The target is the twitching motility protein PilT from Verrucomicrobiota.

Target sequence: MRLVIDTNILVSALRSSQGASRAVLNLLYENPQGFTPVLSVPLYHEYQDVLCRPGMVPIPRKDIMAFCRAFAAMSVHQPIYFLWRPQLPDPKDEMALELAVAAGADYIITHNISDFPITSHFGVTALTPGKFLSQIHIKTP

Starting minibinder: MSDDWLTEEEKRELLEDFREKKRSGEKSLAFEIFEFMMKIIAVRNPELKREMEEIEEEAERENR

Here is the predicted structure of the unmutated complex.
Amino acid sequence: MRLVIDTNILVSALRSSQGASRAVLNLLYENPQGFTPVLSVPLYHEYQDVLCRPGMVPIPRKDIMAFCRAFAAMSVHQPIYFLWRPQLPDPKDEMALELAVAAGADYIITHNISDFPITSHFGVTALTPGKFLSQIHIKTP
Amino acid sequence: MSDDWLTEEEKRELLEDFREKKRSGEKSLAFEIFEFMMKIIAVRNPELKREMEEIEEEAERENR
């Protein structure tokens, strides 16, 4: 199963040792065969830009940069080669939807589901980390 | 993917920070987040993971 991880999930996961965002990252770390994050160059640069903002996470910049490289190494890289016709008002959300469609991702994991109102038209489902975790518990072991 | 995205100096600095924090017995939120980041970094870096495990064992012996 392929996932797009919205930047705000990484922010939440790096601010707190608890919560659904951290649990999603633990799931990806613990189950790399079952759950594969996908990444594009623009989304990777957004991760770096956002996480390095002063006061965003309680972690030194050098460690944030190492984390981003580690997350990218855990992810499948999806090149974006085509002109994407804008579907959403915010370019940052557009980037996540474009990646999800290009990579054949099942889900976009985000705190802001309302930013992705048309994902079902592309076979993609936007979920909060809590809703995503609840859905995977339905799967037979 | 290979682990050559981390330089040897970056690995050494991360491991020294980890050793210092484990020796101190620190339990702060900042340290717990640092440990989480180290776990993520170690996913594709088996040498780093092994050295982290050795440091944890050393700290457990020192805190007995």
């Amino acid at each position: 199963m392929r996932l797009v991880i919205d930047t705000n999930i990484l922010v939440s996961a790096l601010r707190s040792s608890q919560g659904a965002s951290r649990a999603v990252l633990n799931l990806l770390y613990e189950n790399p065969q079952g759950f594969t994050p996908v990444l594009s160059v623009p989304l990777y640069h957004e991760y770096q830009d956002v996480l390095c903002r002063p006061g965003m996470v309680p972690i030194p910049r050098k460690d944030i940069m190492a984390f981003c490289r580690a997350f990218a190494a855990m992810s499948v890289h999806q090149p974006i080669y085509f002109l994407w016709r804008p579907q959403l008002p915010d370019p940052k959300d557009e980037m996540a939807l474009e990646l999800a469609v290009a990579a054949g991702a099942d889900y976009i994991i985000t705190h802001n589901i309302s930013d992705f109102p048309i994902t079902s038209h592309f076979g993609v489902t936007a979920l909060t980390p809590g809703k995503f975790l609840s859905q995977i518990h339905i799967k037979t072991p | 993917m290979s682990d050559d995205w981390l330089t040897e100096e970056e690995k050494r600095e991360l491991l020294e920070d980890f050793r210092e924090k484990k020796r101190s017995g620190e339990k702060s939120l900042a340290f717990e987040i640092f440990e989480f980041m180290m776990k993520i970094i170690a996913v594709r870096n088996p040498e780093l993971k092994r050295e982290m495990e050795e440091i944890e064992e050393e700290a457990e012996r020192e805190n007995r």

None of these binders has been made or tested, so every structure and binding effect here is a prediction.

Trial 1 makes the changes I33V, M37Q and I41E in the binder's second helix. The starting design, our first reference, has no reliable placement on PilT, so what the old residues touch is unknown. The predicted effect is negative, and the changes are dropped. The variant cannot be placed reliably either. Trading two hydrophobic side chains for polar ones may remove useful packing surface, but there are no contacts to confirm it.

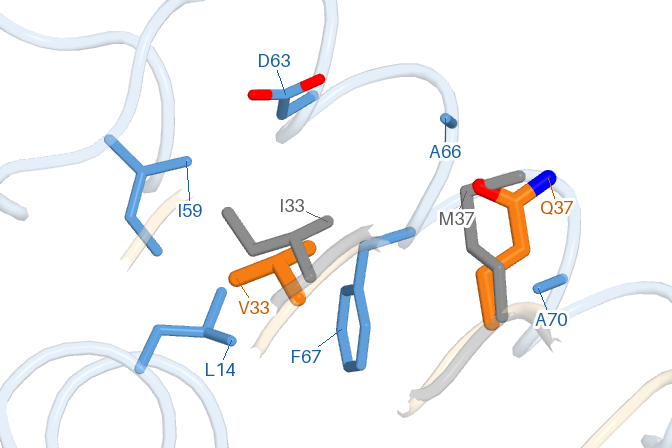
I33V and M37Q, with the old binder overlaid on the new pose, old side chains in gray, new ones in orange, and target residues including Leu14, Ile59 and Phe67 in blue. Each close-up shows one of several predicted models, with close polar atoms joined by dashes; the text goes by what most predictions agree on, which may be fewer bonds.

Trial 2 tries E32D, I40M and R44K on the same helix, again with no known contacts for the old residues. The set is expected to help and becomes the reference. The binder now has a defined position: its Asp32 forms a salt bridge with the target's Arg22, and its Lys44 hydrogen-bonds to the backbone of the target's Ser75. Between them, Met40 rests against PilT's Leu25, Phe67, Ala70, Phe71 and Met74. Flexible, unbranched methionine may fit this hydrophobic patch better than isoleucine, though the credit cannot be divided among the three changes.

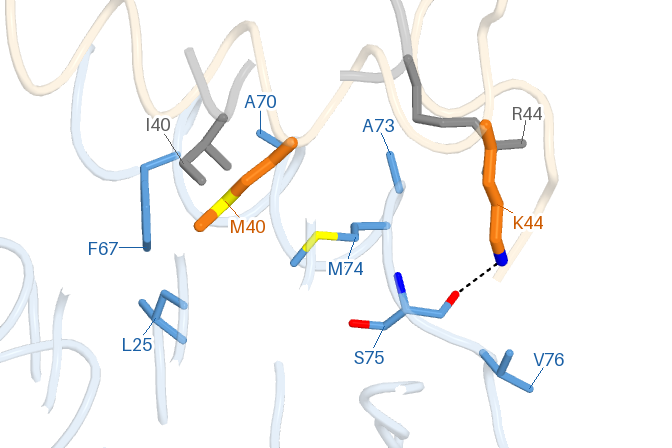
I40M and R44K, with target residues including Leu25, Phe67, Met74 and Ser75.

Trial 3 combines F36Y, M37F and K39R. The binder's Phe36 lies against PilT's Arg22, Leu25, Tyr29 and Phe67, Met37 against its Ala66, Phe67 and Ala70, and Lys39 against its Tyr29. These changes are expected to hurt, so the reference stays. The binder loses its defined position. All three replacements are bulkier, and crowding is a plausible cause.

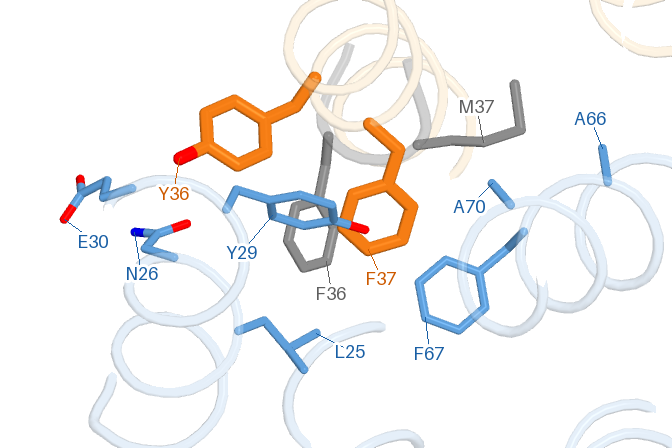
F36Y and M37F, near the target's Leu25, Tyr29, Ala66 and Phe67.

Trial 4 makes a single change, L29K, where the binder's leucine touches the target's Pro58. Predicted binding is about the same, and the change is not kept. Lysine still touches Pro58 and adds a hydrogen bond to the backbone of the target's Arg15. Its long carbon stem can probably stand in for leucine, while the new bond may only repay the cost of drawing a charged tip away from water.

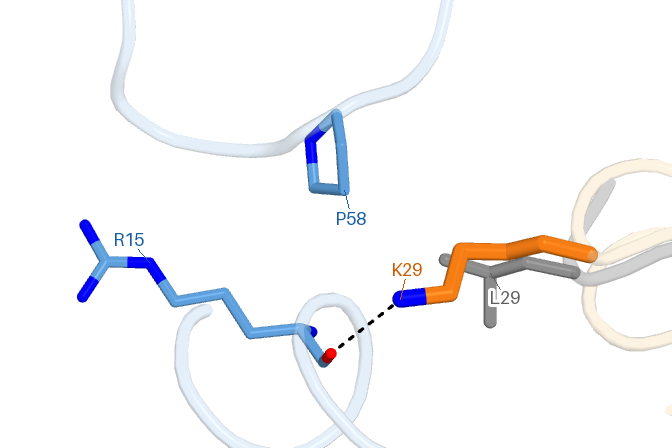
L29K beside the target's Arg15 and Pro58.

Trial 5 brings E10D, I41T and K44E. The binder's Glu10, in the first helix, has no lasting contact with PilT, while Ile41 touches the target's Ala70 and Lys44 bonds to its Ser75 backbone. The predicted effect is negative, and the variant, which has no dependable placement, is discarded. Glutamate cannot donate a hydrogen bond as lysine does, and threonine offers less hydrophobic surface than isoleucine. Either could contribute.

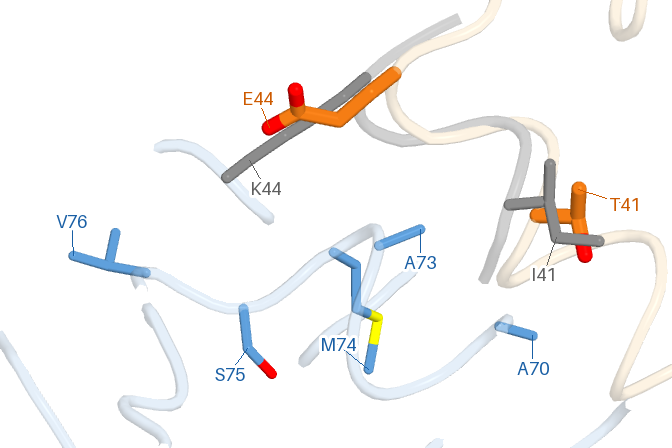
K44E and I41T, with target residues including Ala70, Met74 and Ser75.

Trial 6 pairs E10S with D32E. Of the old binder residues, only Asp32 has a steady partner, through its salt bridge to the target's Arg22. The pair is expected to hurt and is set aside. Where the binder sits becomes uncertain again. Glutamate keeps the charge but adds a carbon, so length may matter at position 32, although losing Glu10 could also be responsible.

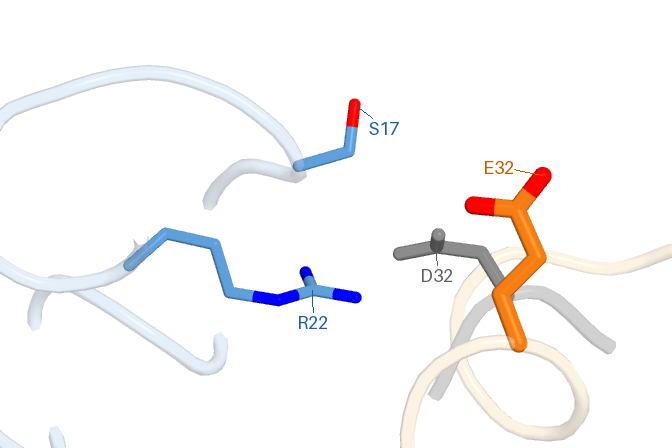
D32E with the target's Ser17 and Arg22.

In trial 7, E10V replaces that same unpartnered glutamate, and L29A shortens the binder leucine that touches the target's Pro58. The predicted effect is negative, leaving the reference as it is. No trustworthy pose emerges. Alanine may be too short to pack as leucine and lysine do, and valine is a poorer helix former than glutamate.

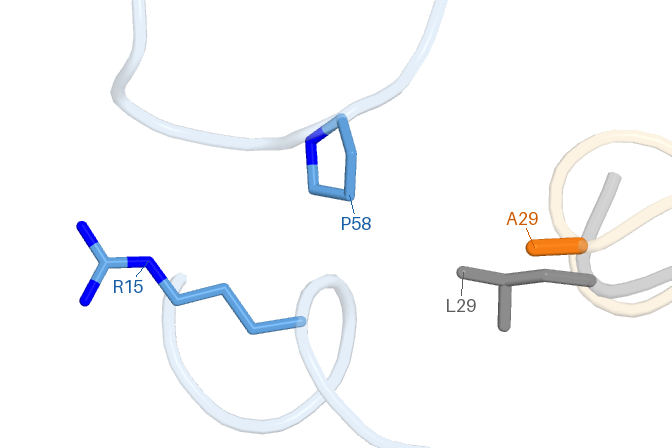
L29A next to the target's Arg15 and Pro58.

Trial 8 makes F36V, K39E and V43P. All three old binder residues touch the target's Tyr29, with Phe36 also meeting its Arg22, Leu25 and Phe67, and Val43 its Pro32 and Met74. The combination is expected to hurt and is not kept. The binder can no longer be placed with confidence. Proline tends to break helices, and valine at position 36 may be too short for the hydrophobic patch, but the trial does not separate these from the charge reversal.

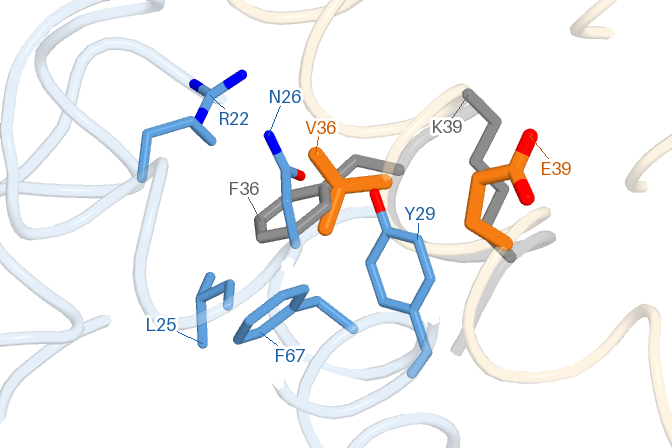
F36V and K39E, with target residues including Arg22, Leu25, Tyr29 and Phe67.

Trial 9 tries L6F in the loop before the binder's first helix, where leucine makes no steady contact with PilT. The predicted effect is positive, and Phe6 joins the reference. Its ring lies against the target's Arg69 and Ala70. Next door, the binder's Trp5 gains a backbone hydrogen bond to Arg69 and touches the target's Ala72. The larger ring probably reaches a surface that leucine cannot hold, settling the neighboring loop as it does so.

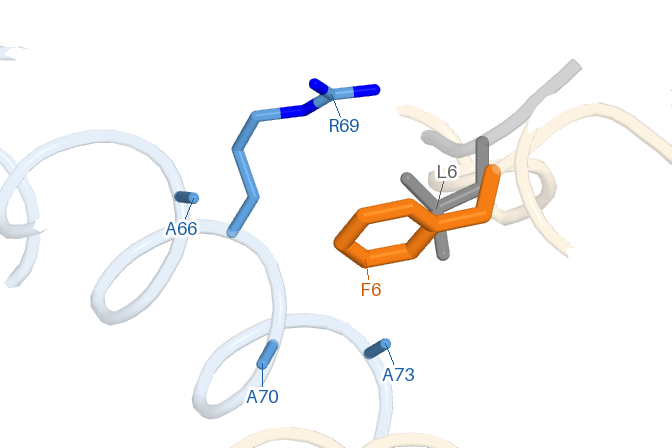
L6F with the target's Ala66, Arg69, Ala70 and Ala73.

Trial 10 combines M1E, K39W and A42I. The binder's Lys39 leans on the target's Tyr29, while Met1 and Ala42 have no regular partners on PilT. The changes are expected to hurt and are dropped. Trp39 still touches Tyr29, the other two positions stay uninvolved, and the binder's Ile33 gains contact with the target's Pro58. These contacts do not explain the decline.

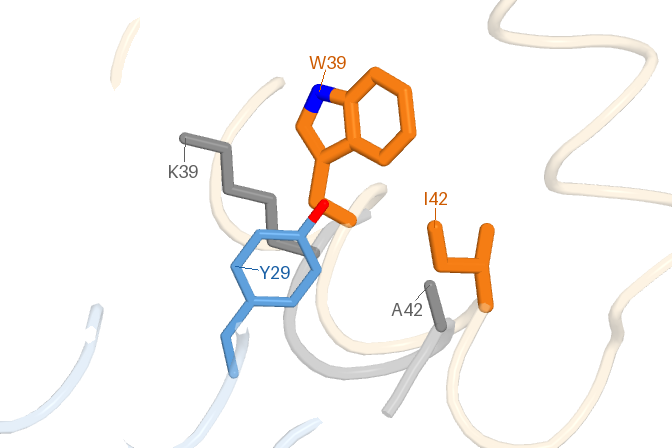
K39W and A42I near the target's Tyr29.

Trial 11 makes K39P alone, replacing the same binder lysine beside the target's Tyr29. Its predicted effect is negative, so lysine stays. Proline keeps the Tyr29 contact, and the binder's Met40 now reaches that ring too. The likelier problem is the backbone, since proline lacks the amide hydrogen needed for hydrogen bonding within a helix.

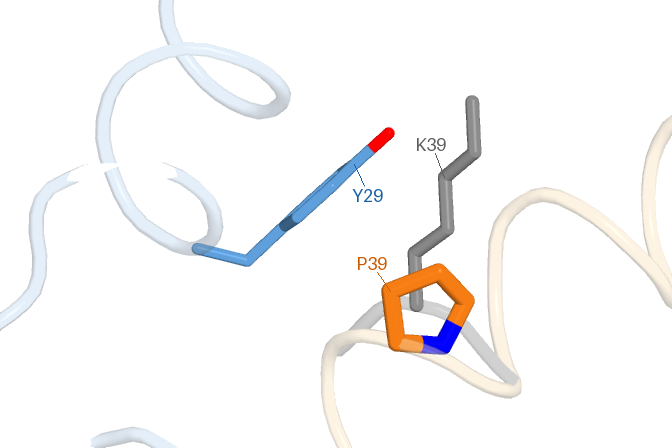
K39P beside the target's Tyr29.

Trial 12 introduces L29V, K39S and K49E. The binder's Leu29 and Lys39 touch the target's Pro58 and Tyr29 respectively, and Lys49, in the third helix, has no steady contact. This set is expected to hurt and is not carried forward. Both shorter side chains keep their partners and the binder's Ile33 picks up Pro58, but its Val43 loses the target's Met74. Packing may be looser, or the helix less stable with valine and serine in it.

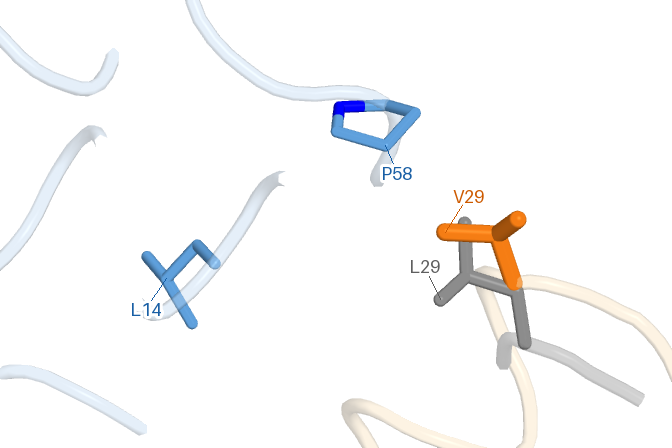
L29V with the target's Leu14 and Pro58.

Trial 13 makes M1I and F6L. The binder's Met1 has no consistent contact, whereas Phe6 rests on the target's Arg69 and Ala70. The predicted effect is negative, and the reference stands. Ile1 finds no partner and Leu6 only grazes Arg69, although the binder's Met40 gains the target's Tyr29. Read alongside trial 9, this points to the missing ring as the likely cause.

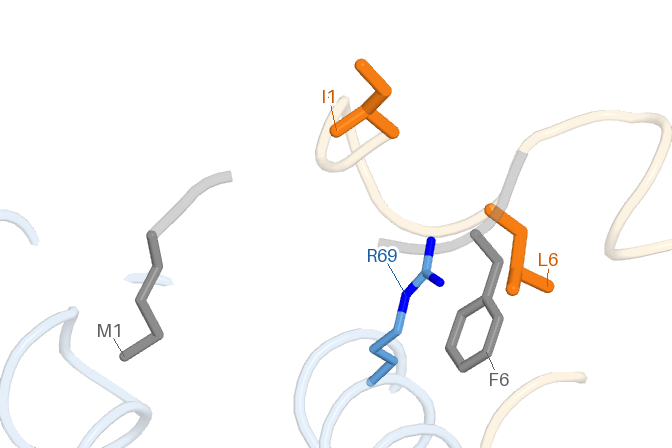
M1I and F6L with the target's Arg69, the old binder overlaid on the new pose.

Trial 14 pairs D3N with F36L. Asp3, in the binder's opening loop, has no steady contact, and Phe36 currently touches the target's Arg22, Leu25 and Phe67. The predicted effect is strongly positive, and both changes enter the reference. Leu36 keeps those partners and also meets the target's Tyr29, while Asn3 makes no lasting contact. Leucine may nestle into the patch more easily than a rigid ring, letting the helix sit better. An indirect effect of removing the loop's Asp3 charge is also possible.

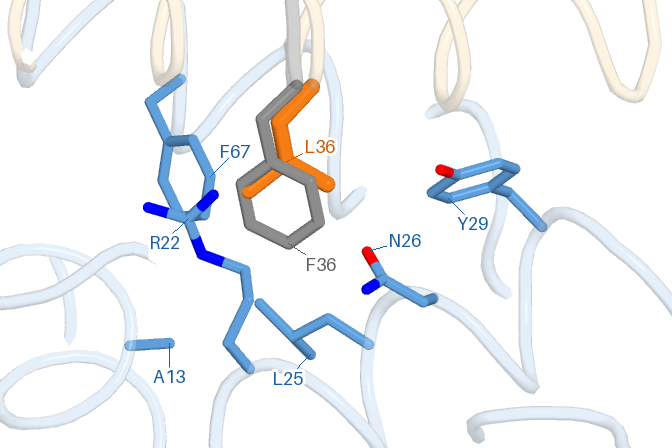
F36L among target residues including Arg22, Leu25, Tyr29 and Phe67.

Trial 15 tries E10K, D32E and L36M. In this reference the binder's Glu10 forms a salt bridge with the target's Arg69, Asp32 pairs with its Arg22, and Leu36 has the contacts just described. The changes are expected to hurt and are discarded. Glu32 and Met36 keep their predecessors' partners, but Lys10 loses the bridge. The binder's Trp5 also loses its backbone bond to Arg69 and its packing with the target's Tyr44 and Ala72. A positive charge near Arg69 plausibly unsettles this end of the binder, though the other changes may share the blame.

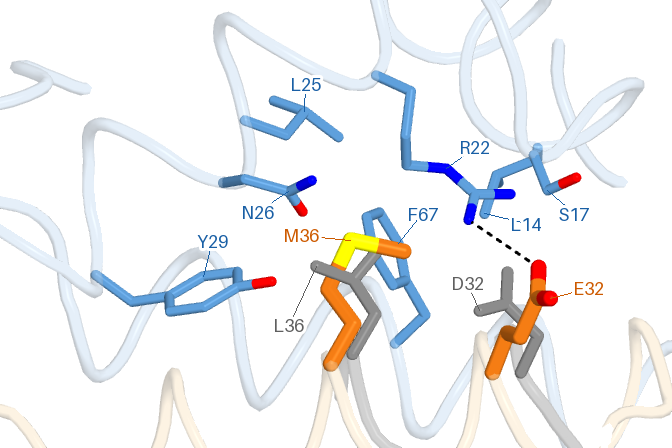
L36M and D32E, with target residues including Arg22, Leu25, Tyr29 and Phe67.

Trial 16 combines S24A, L29K and E35R. The binder's Leu29 now rests on the target's Ser16, while Ser24 and Glu35 have no steady partners on PilT. The predicted effect is roughly neutral, so the reference holds. Lys29 hydrogen-bonds to the backbone of the target's Leu14 and Arg15, but sits near its positively charged Arg22, which may cancel the gain. Elsewhere, the binder's Phe6, Lys39 and Met40 gain contacts with PilT's Ala73, Asn26 and Leu25 respectively, while Leu36 loses the target's Tyr29 and Val43 its Pro32.

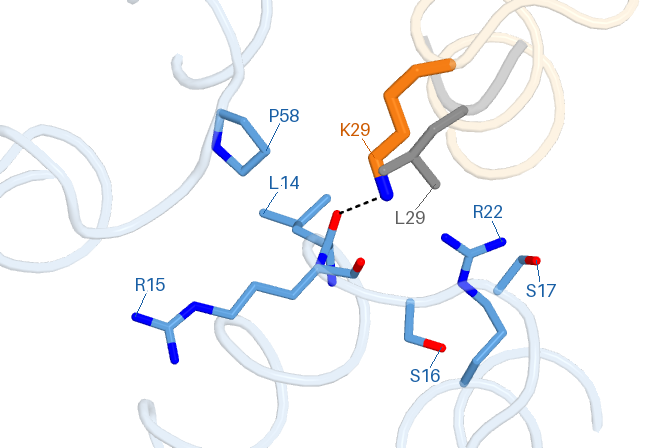
L29K with target residues including Leu14, Arg15, Ser16 and Arg22.

Trial 17 makes L29K and K39H, at binder positions touching the target's Ser16 and Tyr29 respectively. The pair is expected to make little difference and is not adopted. His39 keeps the Tyr29 contact, and the binder's Phe6 and Met40 again reach the target's Ala73 and Leu25. Lys29 makes the same backbone bonds close to the target's Arg22, again suggesting a balance between hydrogen bonding and repulsion.

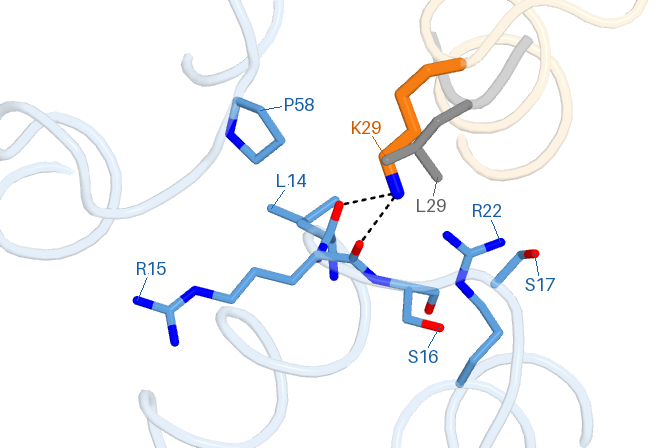
L29K near the target's Leu14, Arg15, Arg22 and Pro58.

The best design overall comes from trial 14 and carries D3N, L6F, E32D, F36L, I40M and R44K. It has a confidently modelled interface and is predicted to bind far better than the start.

Final sequence: MSNDWFTEEEKRELLEDFREKKRSGEKSLAFDIFELMMKMIAVKNPELKREMEEIEEEAERENR

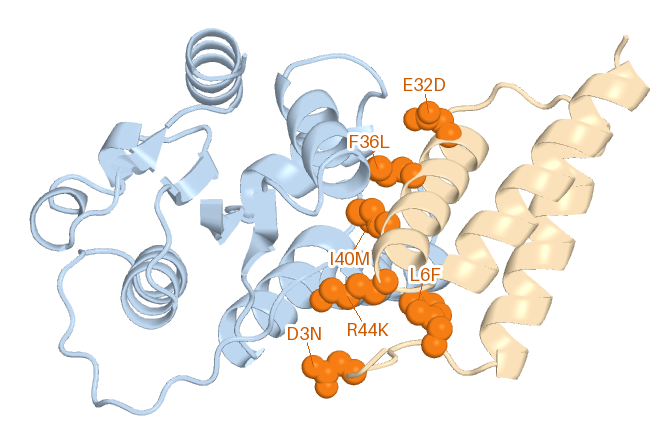
The whole final complex, with PilT in pale blue, the binder in pale orange, and side chains that differ from the start as orange spheres.

For this target, the predictions favor a helix with a hydrophobic face laid across PilT's Leu25, Tyr29, Phe67, Ala70, Phe71 and Met74. The binder's Leu36, Met37 and Met40 form the center, flanked by Ile33, Ile41 and Val43. Medium-sized, nonaromatic side chains appear to suit that center, though these positions were only ever changed alongside others. The clearest single lesson is in the binder's opening loop, where an aromatic Phe6 meets the target's Arg69 and Ala70 and brings the neighboring Trp5 into contact.

Around that core, the predictions favor acidic residues facing the target's arginines, with the binder's Glu10 at Arg69 and its short Asp32 at Arg22, plus a hydrogen-bond donor such as Lys44 for the target's Ser75 backbone. Binder position 29 accepts leucine or lysine, and position 39 appears to accept lysine or histidine. The predictions argue against proline in the binding helix and, less directly, against extra bulk at binder positions 36 and 37, short side chains at 29 and 36, and charge reversals at 10 and 44.